The target was Protein FAR1-RELATED SEQUENCE from Arachis.

Target sequence: MVAQFKTIYGEAVLTTGLTNLEHSAAEAYMKEIYGLVKKEIQVVVALELIKDRSISTTLIYKVYHNENRDRLYTVMYDRNDKNIKCECKRWNSEEIPCRHMFCVMKQEGYKEIPEKLILKR

Starting minibinder sequence: QKKKLSMKERFANMERFLDRLEAYKSGKSKVPPSIEMNGNVYEFKGKSEKEYAAMLHEVMNALEAQ

Co-folded model of the target and the binder:
């Protein structure tokens, strides 16, 4: 019964990864903040990701919008402690993860938003 | 203070540091790589994978430091 419910709600549809992140956001953020986070996650469908390099457990990703290939955003990711940093202003200014960070979370198969990126409520 | 680096500039400095770190790790350079971030200087002289990971952890955390 529970397995059939999951199938109906689209995990069996395509395992998009973005659905998992939206669900995690709905549980983690207050209603108005969730609206902003959901919009950020939804943009990821239009983003492309390049694995630029790796050193030790650290990876550098370049992320860009498919309609603006001239502007690359650098995201630094560490596999060991799951730390993610992006050069854009969203996280530092508004304290929610940016679309580029969500793109990397999807690439890395995250089922939930890391707790360190969920601000105090 | 007069000198504040934007997040974009900090990432550019980090990428240059990574270039030098790669050259040092492979033996192509004998110069210990360093990076200045928020008035602090991070210089790497280690050899082990554990030391590389620890330095990168510090650099990564410094990207957001005030």
């Amino acid at each position: 019964m529970v397995a059939q419910f999951k199938t109906i709600y689209g995990e069996a549809v395509l395992t998009t990864g973005l659905t998992n992140l939206e669900h995690s956001a709905a549980e983690a953020y207050m209603k108005e903040i969730y609206g902003l986070v959901k919009k950020e996650i939804q943009v990821v469908v239009a983003l492309e990701l390049i694995k630029d390099r790796s050193i030790s457990t650290t990876l550098i990703y370049k992320v860009y919008h498919n309609e603006n290939r001239d502007r690359l955003y650098t995201v630094m990711y560490d596999r060991n402690d799951k730390n993610i940093k992006c050069e854009c202003k969203r996280w530092n200014s508004e304290e929610i993860p940016c679309r580029h960070m969500f793109c990397v979370m999807k690439q890395e198969g995250y089922k939930e938003i890391p707790e360190k990126l969920i601000l105090k409520r | 203070q007069k000198k504040k680096l934007s997040m974009k500039e900090r990432f550019a400095n980090m990428e240059r540091f990574l270039d030098r770190l790669e050259a040092y790790k492979s033996g192509k350079s004998k110069v210990p790589p360093s990076i200045e971030m928020n008035g602090n200087v991070y210089e790497f002289k280690g050899k082990s994978e554990k030391e590389y990971a620890a330095m990168l952890h510090e650099v990564m955390n410094a990207l957001e430091a005030q």

All structures and binding outcomes were computed from models of the complex, not measured.

In round 1, the predicted outcome for binder mutations M14A/L18M, with the starting design as the reference, was a gain. In helix 1, M14 had rested against target I60 and M76, whereas alanine only grazed M76. M18 kept leucine's contacts with target I55 and I60 and also reached M76, so its longer, flexible chain may have compensated. Although binder E22 lost its salt bridge to target R53, this variant became the reference.

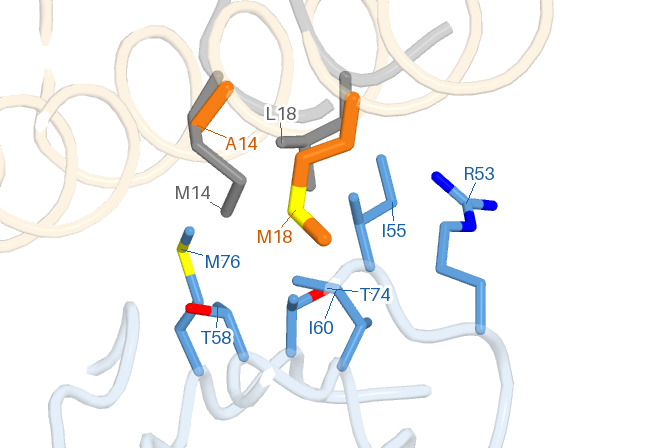
L18M/M14A near target I55, I60 and M76, with old side chains gray, new ones orange and target residues blue. These views use one predicted model apiece and draw its polar contacts as dashes; the discussion ignores those that don't recur across predictions.

When F11K/M18F/E64V was introduced in round 2, the modelled complex was far weaker. F11, in helix 1, had lain against target T74, K85, C86 and E87. Lysine gave up most of that packing, pairing with E87 and hydrogen-bonding to the target's L72 backbone. F18 added contact with target R53, V64 in the C-terminal loop lost the salt bridge to target K85, and the binder shifted.

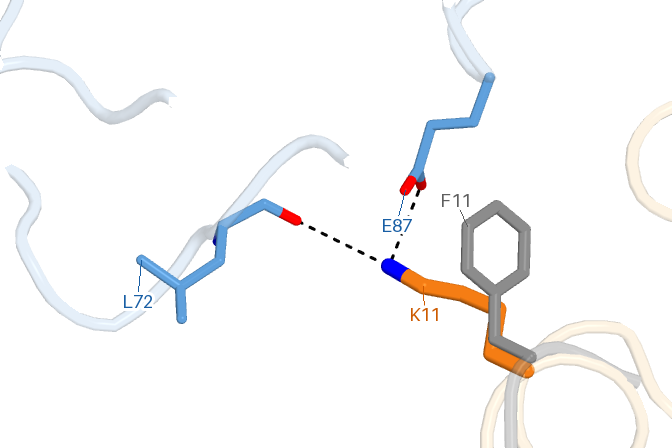
F11K beside target L72 and E87, with the old binder superimposed on the new pose.

In round 3, variant F11Y/M60L was predicted to be a severely compromised binder. Tyrosine kept the ring's contacts and added a hydrogen bond to the target's C86 backbone. In helix 2, L60 retained target M76 but exchanged Y77, D78 and N83 for T58 and K85. Either mutation could have been responsible.

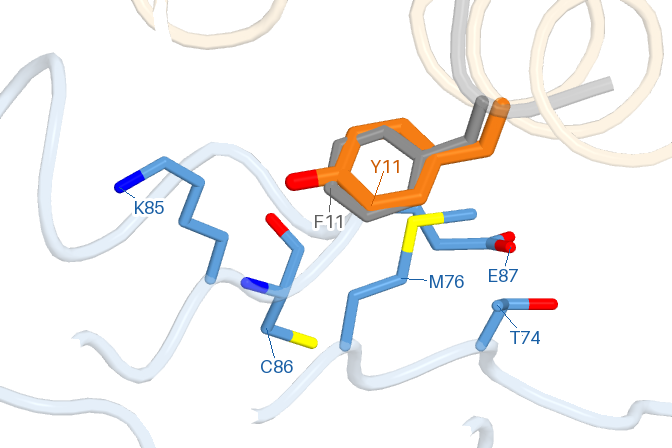
F11Y among target T74, M76, K85, C86 and E87.

The computed outcome for V59Q/E64Q in round 4 was a large loss against the reference. V59, in helix 2, had only brushed target M76, while E64 had paired with target K85. Neither glutamine held a lasting contact, and the binder moved. Removing the charge at position 64 may have contributed.

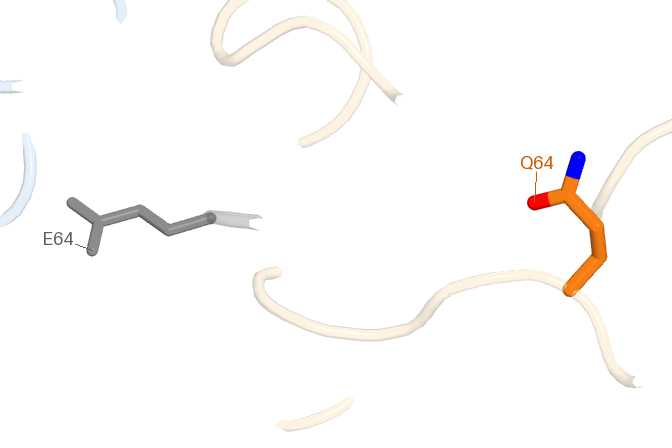
E64Q, with the old binder superimposed on the new pose.

With F11S/M18I/E64T in round 5, the predicted complex was much weaker. S11 replaced broad aromatic packing with a hydrogen bond to target E87, I18 kept only target M76, and T64 left target K85 for E87 and N92. The binder shifted, and its new polar contacts apparently could not replace the lost packing.

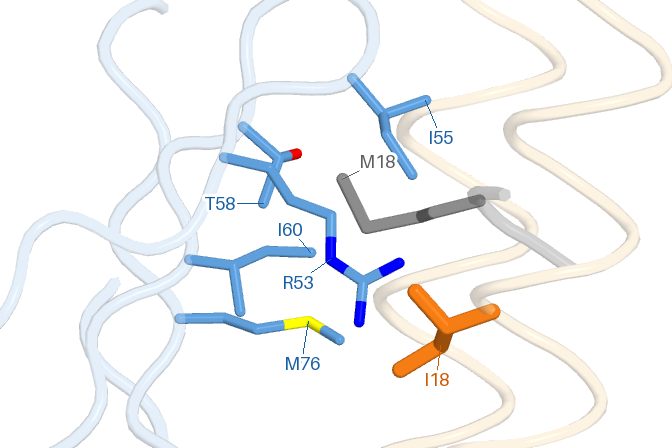
M18I near target I55, I60 and M76.

In round 6, variant R20Q/A53R behaved as an improved binder in the model and became the reference. Position 20, in helix 1, had no lasting target contact before or after. In helix 2, alanine had skimmed target S56, and arginine skimmed S56 and T57. These contacts did not explain the gain, although elsewhere binder M18 reached target S54 and T58, and binder E49 hydrogen-bonded to target S56.

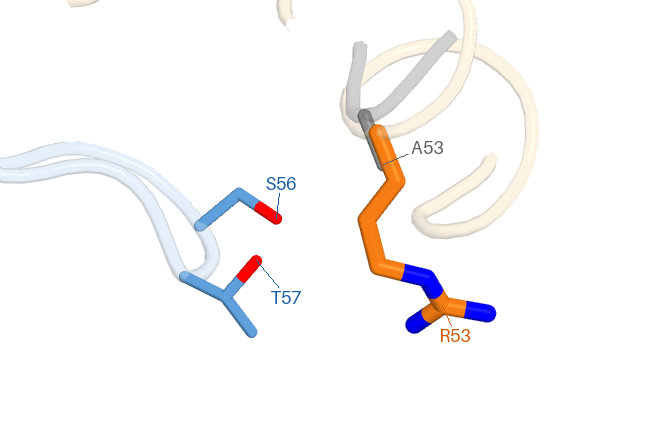
Binder A53R beside target S56 and T57.

For L21Q/H57W in round 7, the predicted result was a large loss. Glutamine gave up the hydrophobic contact between L21, in helix 1, and target I55. In helix 2, tryptophan replaced histidine's hydrogen bond to target D81 with one to T58, and packed against target T58, M76, Y77, D78, N83 and K85. The binder sat differently, making the mutations' effects hard to separate.

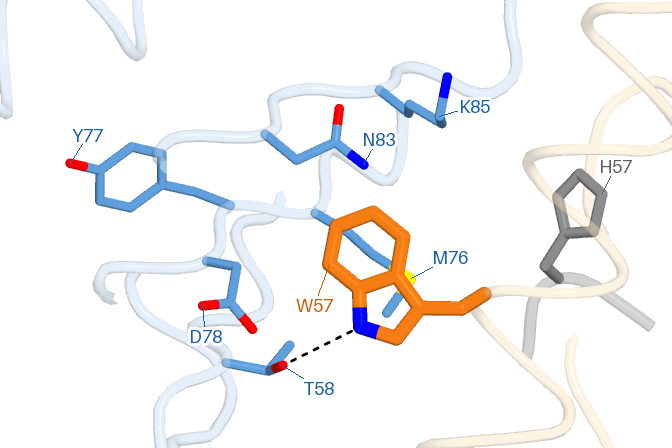
H57W near target T58, M76 and N83, with the old binder superimposed on the new pose.

When E15S/K25Q/R53L was introduced in round 8, the computed complex was far weaker. In helix 1, E15 had formed salt bridges to target R53 and K62 and a hydrogen bond to T74, while K25 had leaned on target I55. Binder R53 had made only glancing contact. The variant could not be placed reliably, so its contacts were unknown.

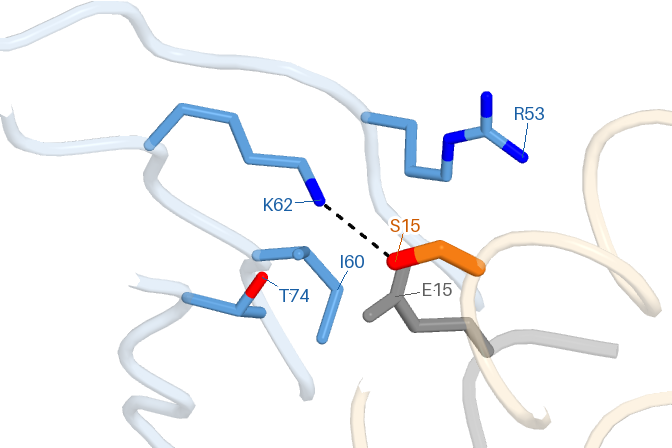
E15S with target R53, I60, K62 and T74.

Variant E22L/L63S/E64G, in round 9, was modelled as a much poorer binder. In helix 1, L22 settled against target I55, which glutamate had merely grazed. However, the smaller loop residues lost L63's packing against target M76 and K85 and E64's bonds to target K85 and W91. This probably loosened the binder's C-terminal end.

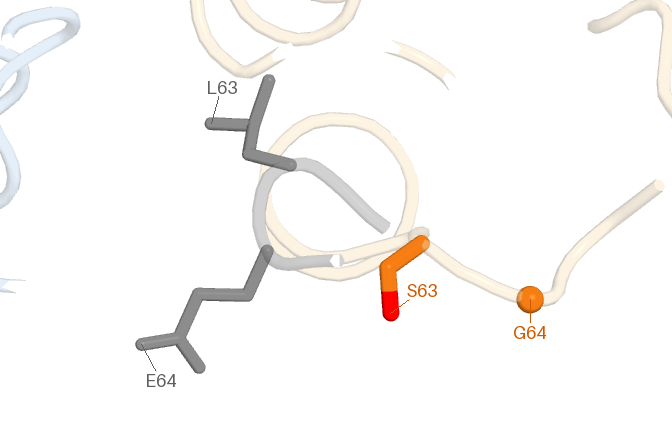
E64G/L63S, with the old binder superimposed on the new pose.

In round 10, the predicted outcome for K3R/Y52L/H57W was a gain, making it the reference. Position 3, in the N-terminal loop, remained without lasting contact, and L52 in helix 2 met target I55 as tyrosine had. W57 again exchanged the bond to target D81 for one to T58 and broad packing around M76. The binder shifted, and its R53 now engaged target S56 and T57. Tryptophan was therefore acceptable here, which cast suspicion on L21Q in round 7 without isolating either mutation.

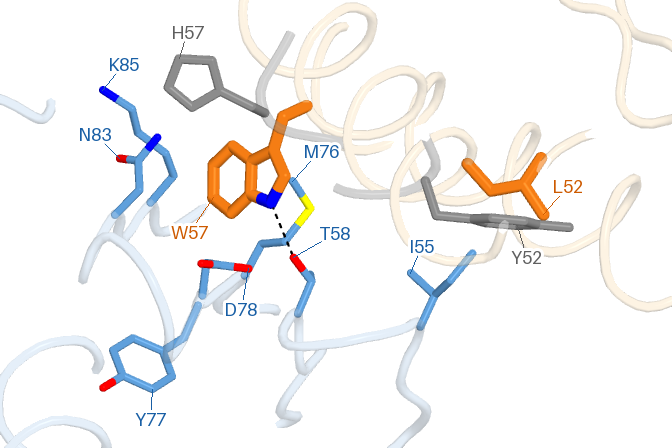
H57W/Y52L among target I55, T58, M76, Y77 and N83.

With M7L/L52M/L56E in round 11, the modelled complex was much weaker. M7, in helix 1, had contacted target E87, while L52 and L56 in helix 2 had covered target I55 and M76, respectively. No dependable arrangement emerged. Placing a carboxylate against hydrophobic M76 was one plausible cause.

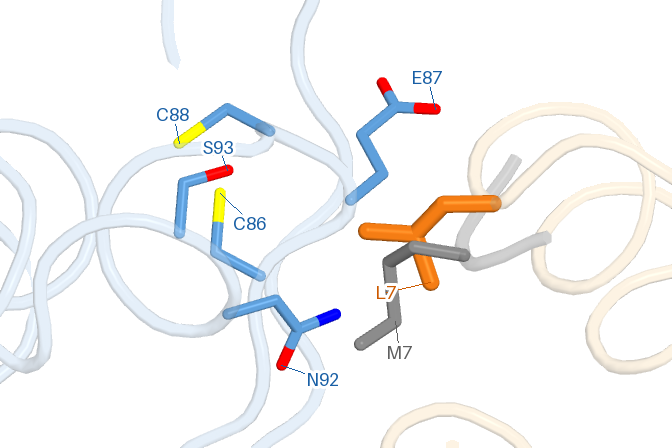
M7L with target C86, E87 and N92.

In round 12, variant D19H/E49D/R53N was predicted to be a badly compromised binder. H19, in helix 1, lost aspartate's salt bridge to target R53, while position 49 in helix 2 stayed marginal. Binder N53 hydrogen-bonded to target T57, T58 and D78 but lacked arginine's salt bridges to D78 and D81. Neutral hydrogen bonds seemed a poor substitute for these charge pairs.

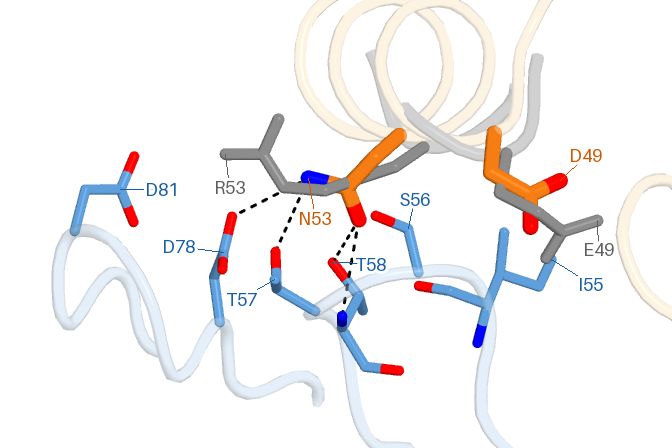
Binder R53N/E49D near target S56, T57, D78 and D81.

The computed result for M7A/E15S in round 13 was a large loss. Both side chains were shortened: M7 had lain against target E87, and E15 had bonded to target K62 and T74. As in round 8, the binder had no reliable placement, suggesting that E15 helped anchor it, although E15S was never tested alone.

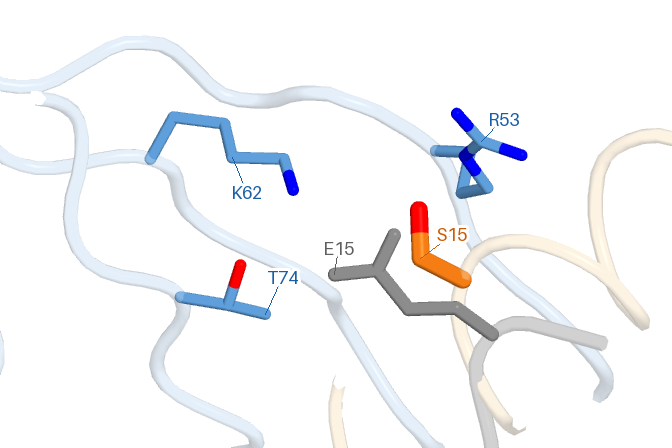
E15S with target R53, K62 and T74.

When F11Y/E49L was introduced in round 14, the predicted complex was far weaker. F11 had nestled among target T74, V75, K85, C86 and E87, whereas E49 had only brushed target I55 and S56. The new structure was too uncertain for its contacts to explain the loss.

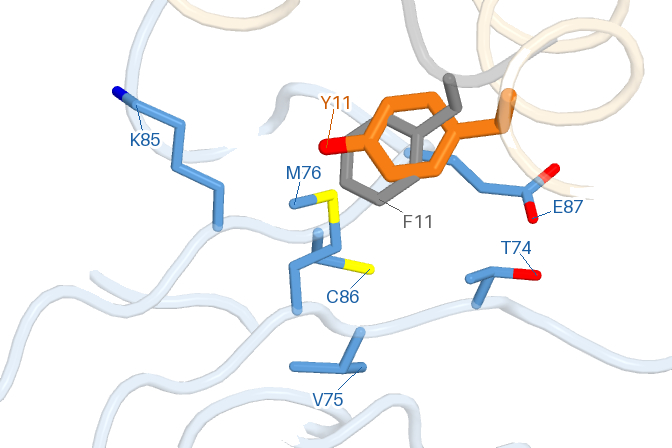
F11Y with target T74, V75, K85, C86 and E87.

Variant E15L/M18Y, in round 15, behaved as a much poorer binder in the model. Y18 preserved methionine's contacts with target R53 and I55 and added a hydrogen bond to the S54 backbone. Leucine could not reproduce E15's polar bonds to target K62 and T74, again pointing to a need for glutamate.

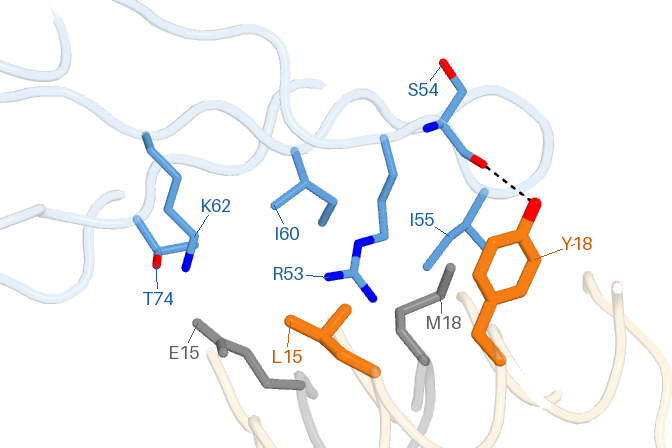
M18Y/E15L near target R53, S54, I55, K62 and T74.

For F11Y/L52I in round 16, the predicted outcome was a large loss against the reference. I52 still met target I55, and Y11 kept much of the ring's packing while hydrogen-bonding to the target backbone at K85 and C86. The contacts offered no clear explanation, but every variant containing F11Y fared poorly, perhaps because the hydroxyl was costly to bury.

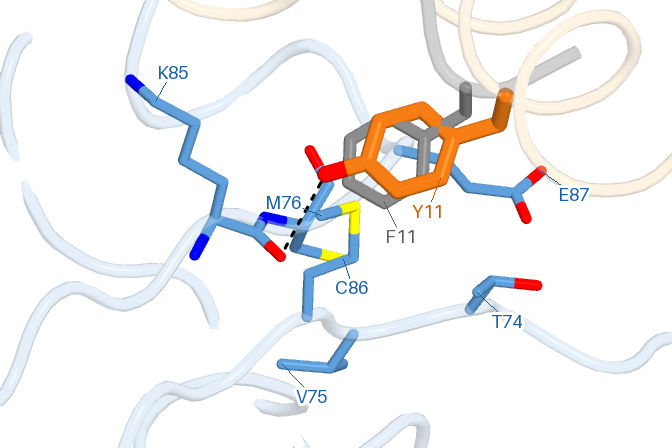
F11Y among target T74, M76, K85, C86 and E87.

The best design was the round 10 reference, carrying K3R/M14A/L18M/R20Q/Y52L/A53R/H57W. It had a confidently modelled interface and was predicted to bind far better than the start.

Final sequence: QKRKLSMKERFANAERFMDQLEAYKSGKSKVPPSIEMNGNVYEFKGKSEKELRAMLWEVMNALEAQ

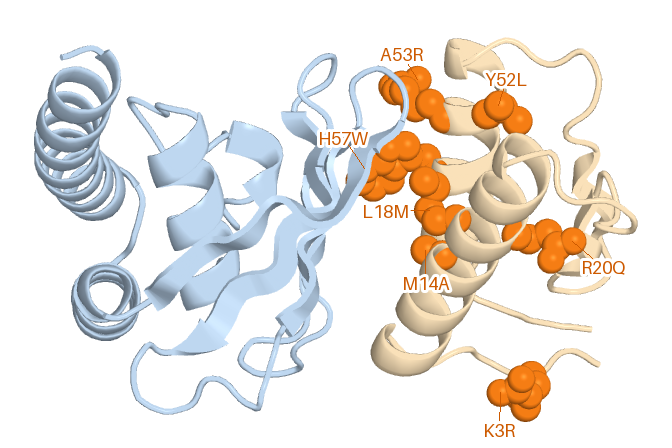
The final complex, with the target pale blue, the binder pale orange and side chains that differ from the start as orange spheres.

Overall, the predictions favored hydrophobic side chains laid across the target's strands. Binder F11 covered target T74, V75 and K85 through E87, with binder M7 also meeting E87. Binder M18 and L52 flanked target I55, while binder L56, M60 and the large ring of W57 gathered around target M76. Complementary charges bordered this core: binder E15 paired with target K62, binder D19 and E22 with target R53, and binder R53 with target D78 and D81.

The predictions disfavored variants that replaced binder F11, even with tyrosine, removed the charge at positions 15, 19, 53 or 64, or put polar residues in place of L21, L56 or L63. Because mutations always came in groups, these preferences remained inferences, but added hydrogen bonds repeatedly failed to rescue variants that had lost packing or salt bridges.